# Substitutions in a nanobody against a MaoC family dehydratase

The target was a MaoC family dehydratase from a Cyclobacteriaceae bacterium.

Target sequence: MVSSFAKEAGDMNPLHHDEDIASKSVYKQLIASGPHTTSLLMGAVATRFSEMGPMVGLEFSFRFRKAISASEQIKIELLVVNVTEHARLGGYLVDLRGRIQKEDGTTALGAKGLILLRNN

Starting nanobody, numbered sequentially: EVQLVESGGGLVQAGDSLRLSCTASGRIFSIFDMAWFRQAPGKEREFVSVIYWLTGRTDYADSVRGRFSISADSAKNTVYLQMNSLKPEDTAVYYCAVELLDRLRVTDGGERSYHWGQGTQVTVSS

Structure prediction before any mutation:
Amino acid sequence: MVSSFAKEAGDMNPLHHDEDIASKSVYKQLIASGPHTTSLLMGAVATRFSEMGPMVGLEFSFRFRKAISASEQIKIELLVVNVTEHARLGGYLVDLRGRIQKEDGTTALGAKGLILLRNN
Amino acid sequence: EVQLVESGGGLVQAGDSLRLSCTASGRIFSIFDMAWFRQAPGKEREFVSVIYWLTGRTDYADSVRGRFSISADSAKNTVYLQMNSLKPEDTAVYYCAVELLDRLRVTDGGERSYHWGQGTQVTVSS
């Protein structure tokens, strides 16, 4: 999953593909690529908020804190920090924070997001 | 520290109606959804109905669609389940659940971050 995703995203960094290079690195194993981890978080946002109604992502920013190994389980947590009704757009601007948490509870990826959630 | 208080369960006959209510209290910053689930003896807990707090959108399990109606009083953090045309198959413990906007969890495998009530028994005799 990690290596094939990195390849499809055009990320050929050996840390995502080459077990010999990865095992000799400070990480000791293959790690997930940035496009992979950000796509998982953005997918979680879309999956959860589309339950409420049609939605589009407007802006996302990410901060990479720690590597995520190919084998570890992760948790994605989302927090809404503000909601603004927007009559002209016919919905709500939702300002959110997200994180990917490693098995040990530490944050590997932080995110800020802005989405538009429509009433219809 | 979120608490859910369900009420309205009881014993009724087939064809009767009941109205369940559930109030969420404690440290509630904002609600994403409130939902009803039920568990019959010897069966797994199953989804019944959900209402999304921001948009008012609702959804229902196929087995109750058209007979049950979910609604909310957002000012009181309270959800209602109007259950009409009750059948013996609706006999179960009914659980209220709430998912908060400030603690949405999505992992591979799809676990929701619900807080659960204690449940209220609904018994429908034939």

Binding was never measured; all structures and effects described here were computational predictions.

## Phe32→Met and Arg112→Ala

Binder Phe32 (CDR1) packed against target Arg48, Phe49 and Met52, while Arg112 (CDR3) formed a salt bridge with target Glu51, close to Arg48. The substitutions left a weaker predicted binder than the parent, here the starting design. No reliable pose emerged, possibly because an aromatic contact and an ion pair were removed together.

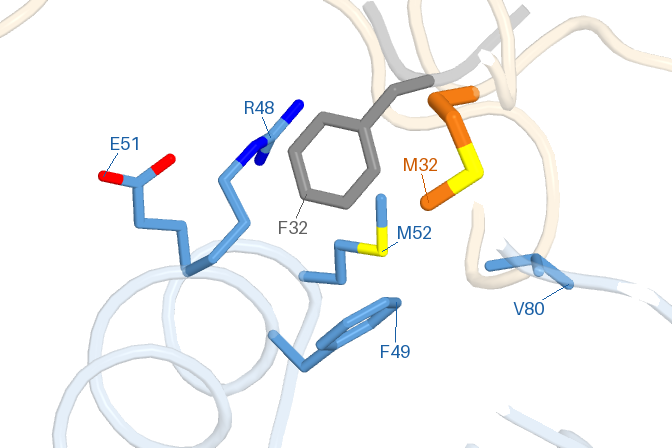
Phe32→Met near target Arg48, Phe49 and Met52, with the old side chain gray, the new one orange and target residues blue. Only one of the repeated predictions is pictured each time, with dashes for its possible hydrogen bonds; the text goes by what most predictions agree on, which may be fewer bonds.

## Arg105→Ile and Val106→Tyr

In CDR3, Arg105 formed a salt bridge with target Glu77, and Val106 contacted target Ala44 and Arg48 while pairing with the Ile76 backbone. Applied to the parent, the substitutions were predicted to favor binding and were carried forward. Ile105 lay against target Lys75, and Tyr106 added packing with target Thr47 and Ile76. Binder Arg112 now also packed against target Arg48. Broader packing may have outweighed the loss of salt bridges from binder positions 103 and 105 to target Glu77.

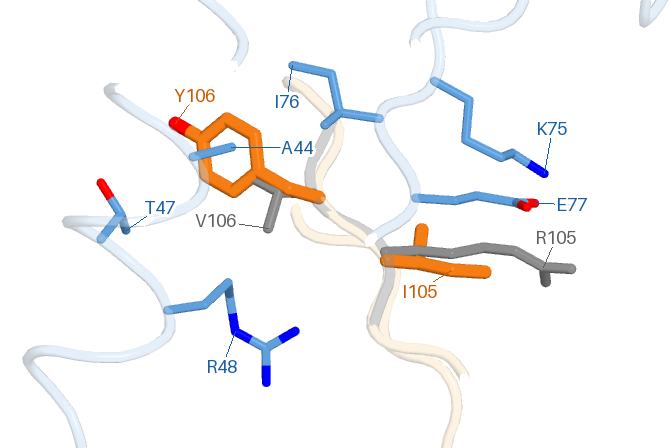
Val106→Tyr and Arg105→Ile near target Thr47, Arg48, Lys75 and Glu77.

## Phe32→Trp, Thr55→Phe and Glu111→Lys

Binder Phe32 rested on the target's Arg48–Met52 stretch. Thr55 (CDR2) touched target Met52 and Leu117 and hydrogen-bonded to the Met52 backbone; Glu111 (CDR3) had no stable contact. With these substitutions, predicted affinity slipped. The pose became uncertain, perhaps because the larger rings fitted poorly.

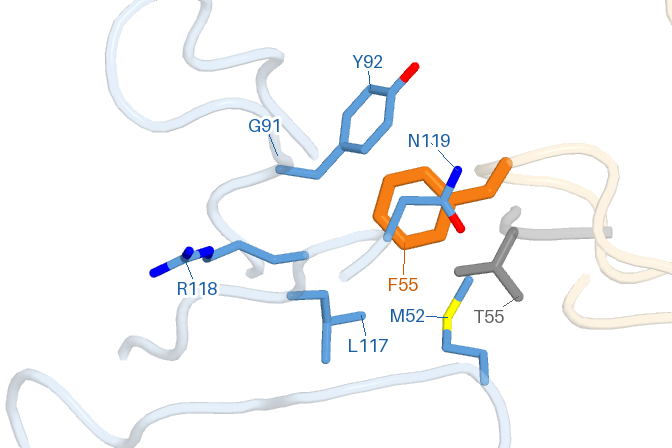
Thr55→Phe near target Met52, Tyr92 and Leu117.

## Thr55→Lys and Asp102→Gln

Binder Thr55 contacted target Met52 and Leu117, whereas Asp102 (CDR3) only grazed target Leu78–Val80. In this variant, modelled binding was far weaker than in the parent. No dependable pose was found; a charged lysine may have suited its nonpolar neighbors poorly.

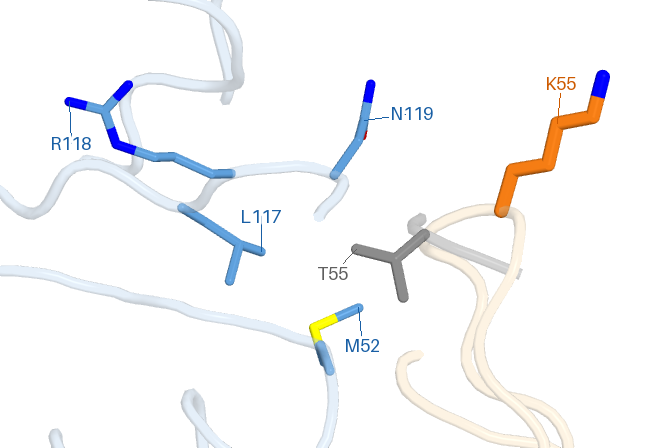
Thr55→Lys overlaid on the parent's pose, near target Met52 and Leu117.

## Leu101→Ile and Ile105→Val

Binder Leu101 (CDR3) packed against target Val80 and paired with its backbone, and Ile105 touched target Lys75. The substitutions left a weaker predicted binder. Both new side chains kept their partners, but the backbone bond to target Val80 disappeared and binder Tyr106 lost target Thr47 and Arg48. Branching close to the backbone at position 101 may have shifted the loop.

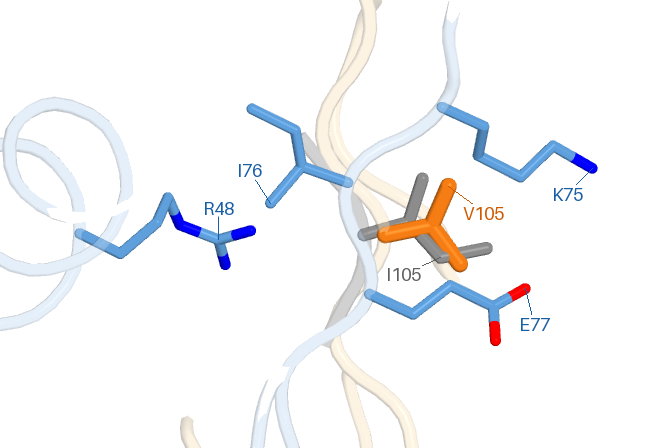
Ile105→Val near target Lys75 and Glu77.

## Arg103→Lys and Arg112→Leu

Binder Arg103 (CDR3) brushed target Leu78, while Arg112 packed against target Arg48 and bridged to Glu51. Applied to the parent, the pair was predicted to disfavor binding strongly. The complex could not be modelled reliably. Leucine cannot form a salt bridge, making position 112 the likelier cause.

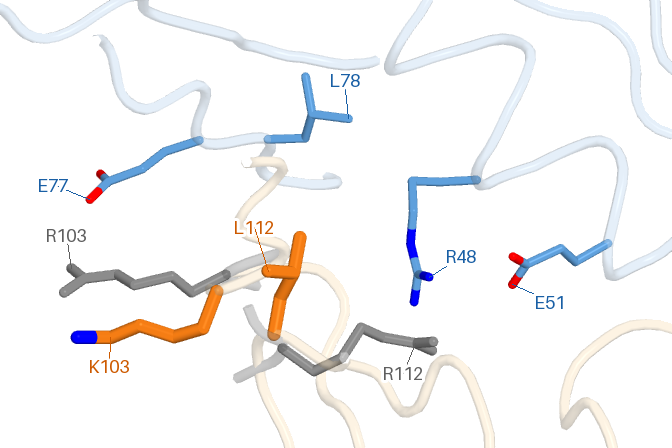
Arg112→Leu and Arg103→Lys near target Arg48, Glu51, Glu77 and Leu78.

## Tyr52→Arg, Tyr106→Trp and Arg112→Ser

Binder Tyr52 (CDR2) hydrogen-bonded to target Glu51 and packed against it and Met52. Tyr106 contacted target Ala44, Thr47, Arg48 and Ile76, and Arg112 paired with target Glu51. With these substitutions, computed affinity fell sharply. No pose was well supported, as with the earlier replacements of Arg112, although the individual effects were inseparable.

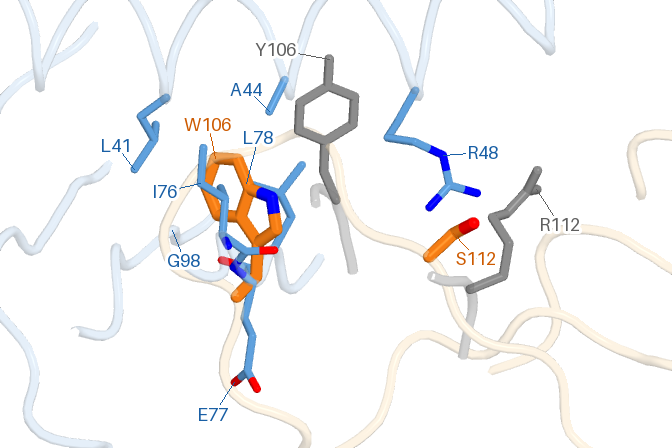
Tyr106→Trp and Arg112→Ser overlaid on the parent's pose, near target Ala44, Arg48 and Ile76.

## Asp102→Gln and Ile105→Met

Binder Asp102 skimmed target Leu78–Val80, and Ile105 lay against target Lys75. In this variant, predicted binding was weaker than in the parent. Gln102 remained marginal and Met105 reached target Glu77 as well, so the contacts did not explain the decline. Because Gln102 permitted a pose here, Lys55 was probably the more disruptive member of their earlier pairing.

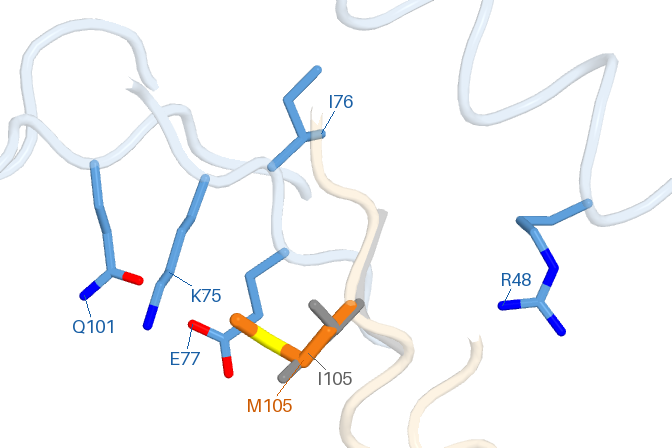
Ile105→Met near target Lys75 and Glu77.

## Asp33→Ala, Asp108→Gly and Ser113→Asn

Binder Asp33 (CDR1), Asp108 and Ser113 (both CDR3) had no persistent target contacts. Replacing them left a stronger predicted binder, which became the parent. The new residues made no steady contacts either, and binder Ile105 lost its packing with target Lys75. The contacts did not account for the gain; altered loop shape or charge may have contributed.

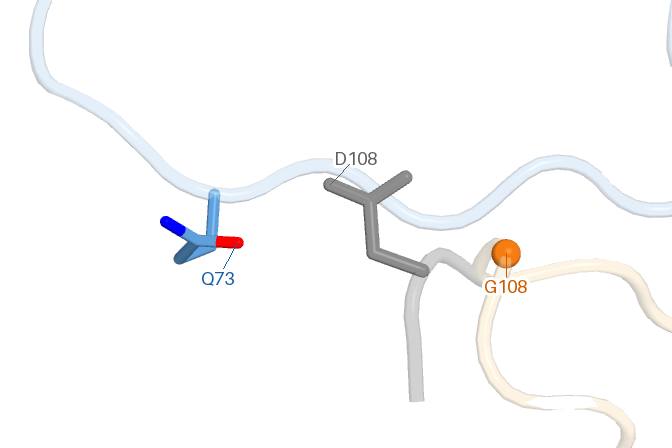
Asp108→Gly with target Gln73.

## Leu101→Arg, Ile105→Arg and Tyr106→Val

Binder Leu101 engaged target Val80, the Ile105 backbone now hydrogen-bonded to target Arg48, and Tyr106 packed against target Ala44, Thr47, Arg48 and Ile76. Applied to the parent, the substitutions were predicted to disfavor binding. Arg101 kept the contacts with target Val80, and binder Leu104 gained packing with target Leu78. However, Arg105 sat near the like-charged target Lys75, and Val106 lost packing with target Thr47 and Ile76. Both were starting residues, so their return supported the value of the Ile105–Tyr106 pair.

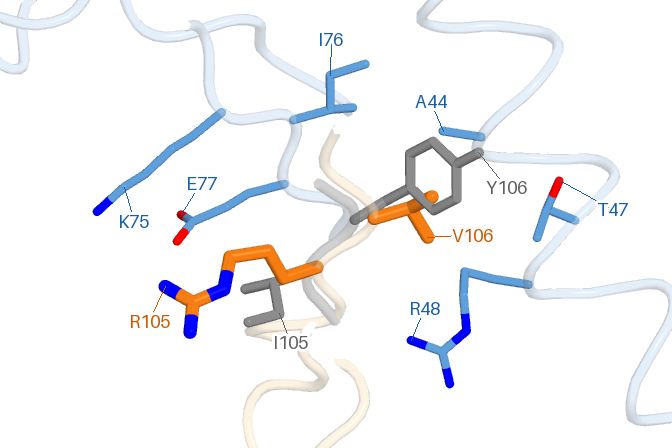
Tyr106→Val and Ile105→Arg near target Thr47, Arg48, Lys75 and Ile76.

## Tyr52→Asn, Leu104→Glu and Tyr106→Phe

Binder Tyr52 rested on target Glu51 and Met52. Leu104 (CDR3) packed against target Phe49 and paired with the Leu78 backbone, and Tyr106 lay between target Ala44 and Ile76. With these substitutions, predicted affinity dropped steeply. The pose was unresolved; placing a carboxylate against target Phe49 was a plausible cause.

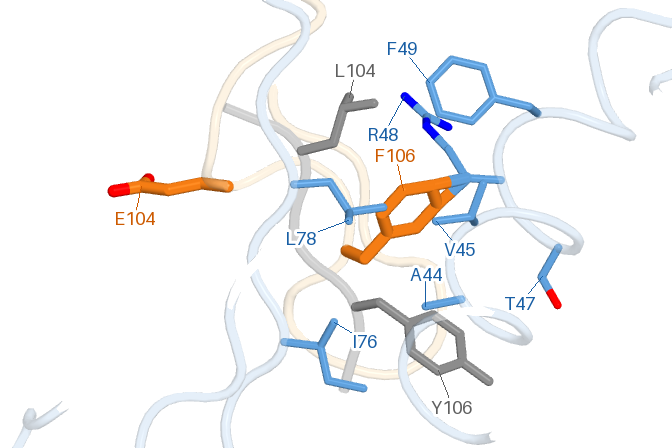
Tyr106→Phe and Leu104→Glu near target Ala44, Phe49, Ile76 and Leu78.

## Phe32→Met and Arg57→Leu

Binder Phe32 spanned target Arg48, Phe49 and Met52. Arg57 (CDR2) packed against target Met52 and hydrogen-bonded to the backbone of target Ser50 and Glu51. In this variant, modelled binding was weaker than in the parent. Both new residues touched only target Met52, suggesting that methionine lacked the ring's breadth and that the lost hydrogen bonds mattered.

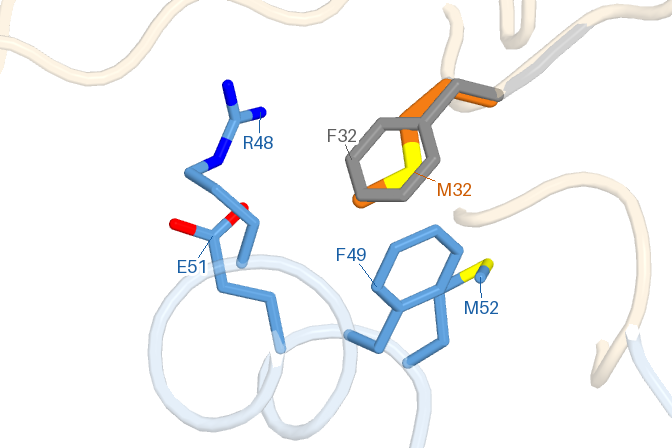
Phe32→Met near target Arg48, Phe49 and Met52.

## Phe32→Leu, Leu54→Pro and Thr55→Ser

Binder Phe32, Leu54 (CDR2) and Thr55 all contacted target Met52. Leu54 also packed against target Val83 and Tyr92, with a backbone hydrogen bond to the latter, and Thr55 touched target Leu117. The substitutions left a much weaker predicted binder. No credible pose remained, perhaps because each removed nonpolar surface and proline constrained CDR2.

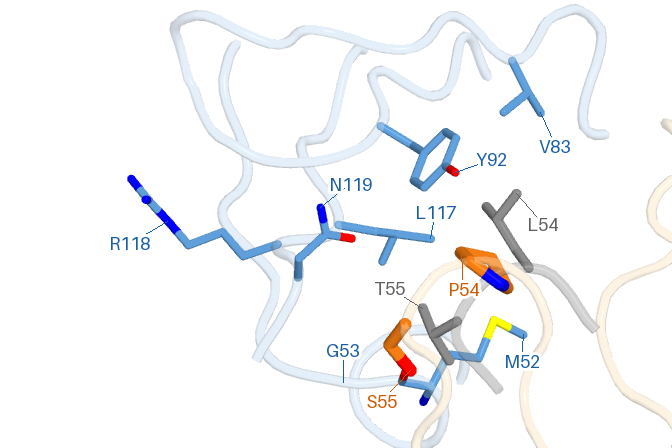
Leu54→Pro and Thr55→Ser near target Met52, Val83, Tyr92 and Leu117.

## Arg57→Lys and Ile105→Val

Binder Arg57 bonded to the backbone of target Ser50 and Glu51, and the Ile105 backbone bonded to target Arg48. Applied to the parent, the substitutions were predicted to disfavor binding. Val105 kept its bond, while Lys57 retained target Glu51 and Met52 but lost Ser50. Lysine's compact amine probably could not match the span of arginine's guanidinium.

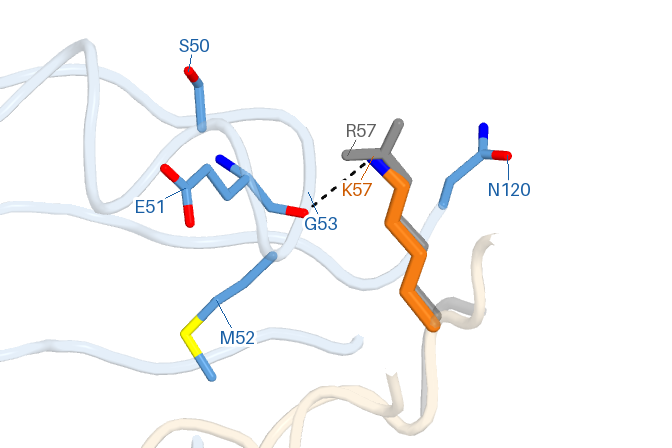
Arg57→Lys near target Ser50, Glu51 and Met52.

## Thr55→Leu and Leu101→Arg

Binder Thr55 touched target Leu117 and hydrogen-bonded to the Met52 backbone, and Leu101 engaged target Val80. With these substitutions, predicted affinity climbed, and both were kept. Leu55 exchanged the threonine's contacts for packing against target Tyr92. Arg101 preserved the interactions with target Val80, and binder Leu104 again gained target Leu78. An aliphatic side chain may have suited the tyrosine ring, but neither substitution was tested alone.

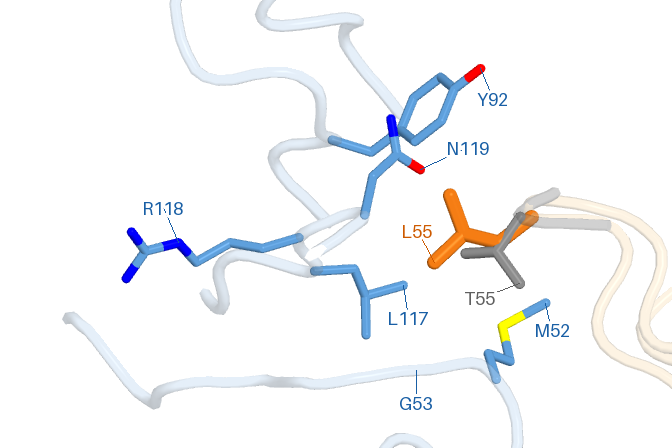
Thr55→Leu near target Met52, Tyr92 and Leu117.

## Ser30→Gly and Tyr52→Arg

Binder Ser30 (CDR1) had no stable contact, and Tyr52 packed against target Glu51 and Met52. In this variant, computed binding was far weaker than in the parent. Without a trustworthy pose, the loss could not be assigned to either substitution.

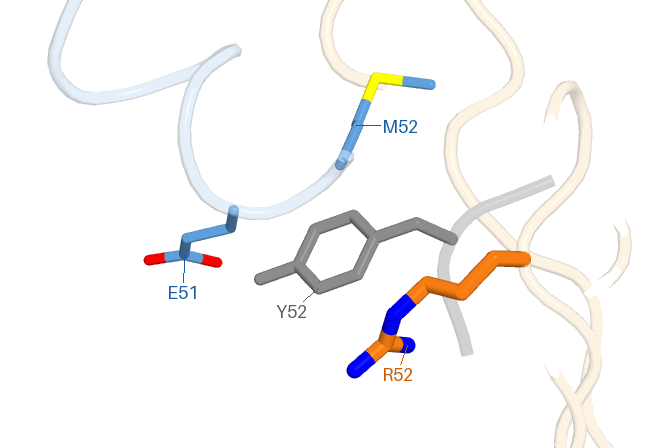
Tyr52→Arg near target Glu51 and Met52.

## Asp102→Trp and Leu104→Tyr

Binder Asp102 grazed target Leu78 and Leu79, while Leu104 packed against target Phe49 and Leu78 and paired with the Leu78 backbone. The substitutions left a much weaker predicted binder. Its placement was uncertain; the bulky rings may have kept CDR3 from lying along the target strand.

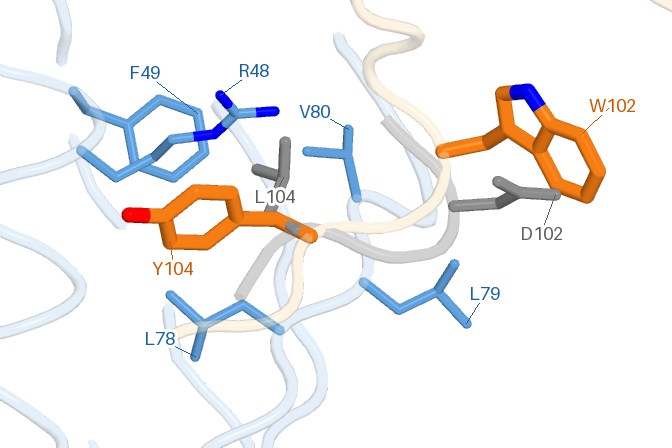
Leu104→Tyr and Asp102→Trp near target Phe49, Leu78 and Leu79.

## Phe29→Gly, Tyr52→Arg and Gly110→Asp

Binder Phe29 (CDR1) and Gly110 (CDR3) made no lasting contacts, while Tyr52 rested on target Glu51 and Met52. Applied to the parent, the substitutions were predicted to favor binding and were retained. Arg52 kept that packing and added a salt bridge to target Glu51; Gly29 and Asp110 made no steady contact. Binder Leu55 gained target Asn119, Arg57 lost its bond to target Glu51, and Tyr106 lost packing with target Ile76. The salt bridge may have helped, but both earlier Arg52 variants had fared far worse, so any benefit apparently depended on the accompanying residues.

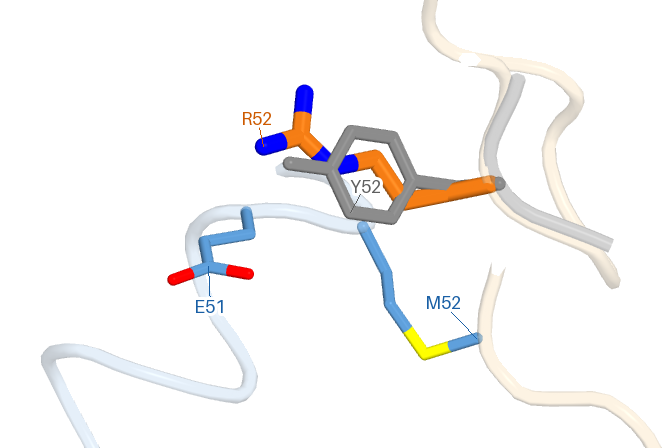
Tyr52→Arg near target Glu51 and Met52.

## Final design and preferences of the target

That variant was the best overall, with a confidently modelled interface and predicted binding far stronger than that of the starting design.

Final sequence: EVQLVESGGGLVQAGDSLRLSCTASGRIGSIFAMAWFRQAPGKEREFVSVIRWLLGRTDYADSVRGRFSISADSAKNTVYLQMNSLKPEDTAVYYCAVELRDRLIYTGGDERNYHWGQGTQVTVSS

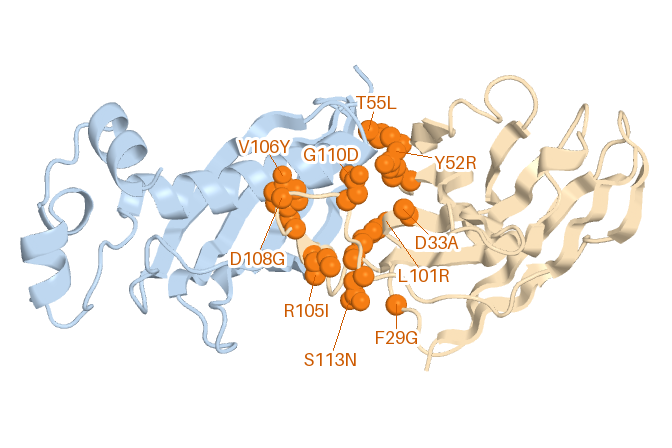
The final complex, with the target pale blue, the binder pale orange and side chains differing from the start shown as orange spheres.

The predictions favored a CDR3 that paired, backbone to backbone, with target strand residues Val80, Leu78 and Ile76 through binder positions 101, 104 and 106. Position 101 accepted leucine or arginine, both unbranched next to the backbone. Leucine at 104 suited target Phe49 and Leu78, and tyrosine at 106, together with Ile105, suited the surface around target Ala44, Thr47 and Arg48.

Around target Met52 and Tyr92, the models favored nonpolar packing from binder Phe32, Leu54 and Leu55. The polar face of the target helix was matched by binder Glu99 against target Arg48, binder Arg57 against the target Ser50 backbone, and binder Arg112 against target Glu51. Binder Arg52 also paired with that glutamate, but was favored only alongside Gly29 and Asp110.

The predictions argued against replacing binder Phe32, Arg57 or Arg112, placing charge or an aromatic ring at 55 or 104, and introducing proline at 54. Because every variant combined substitutions, these preferences remained inferences about individual positions.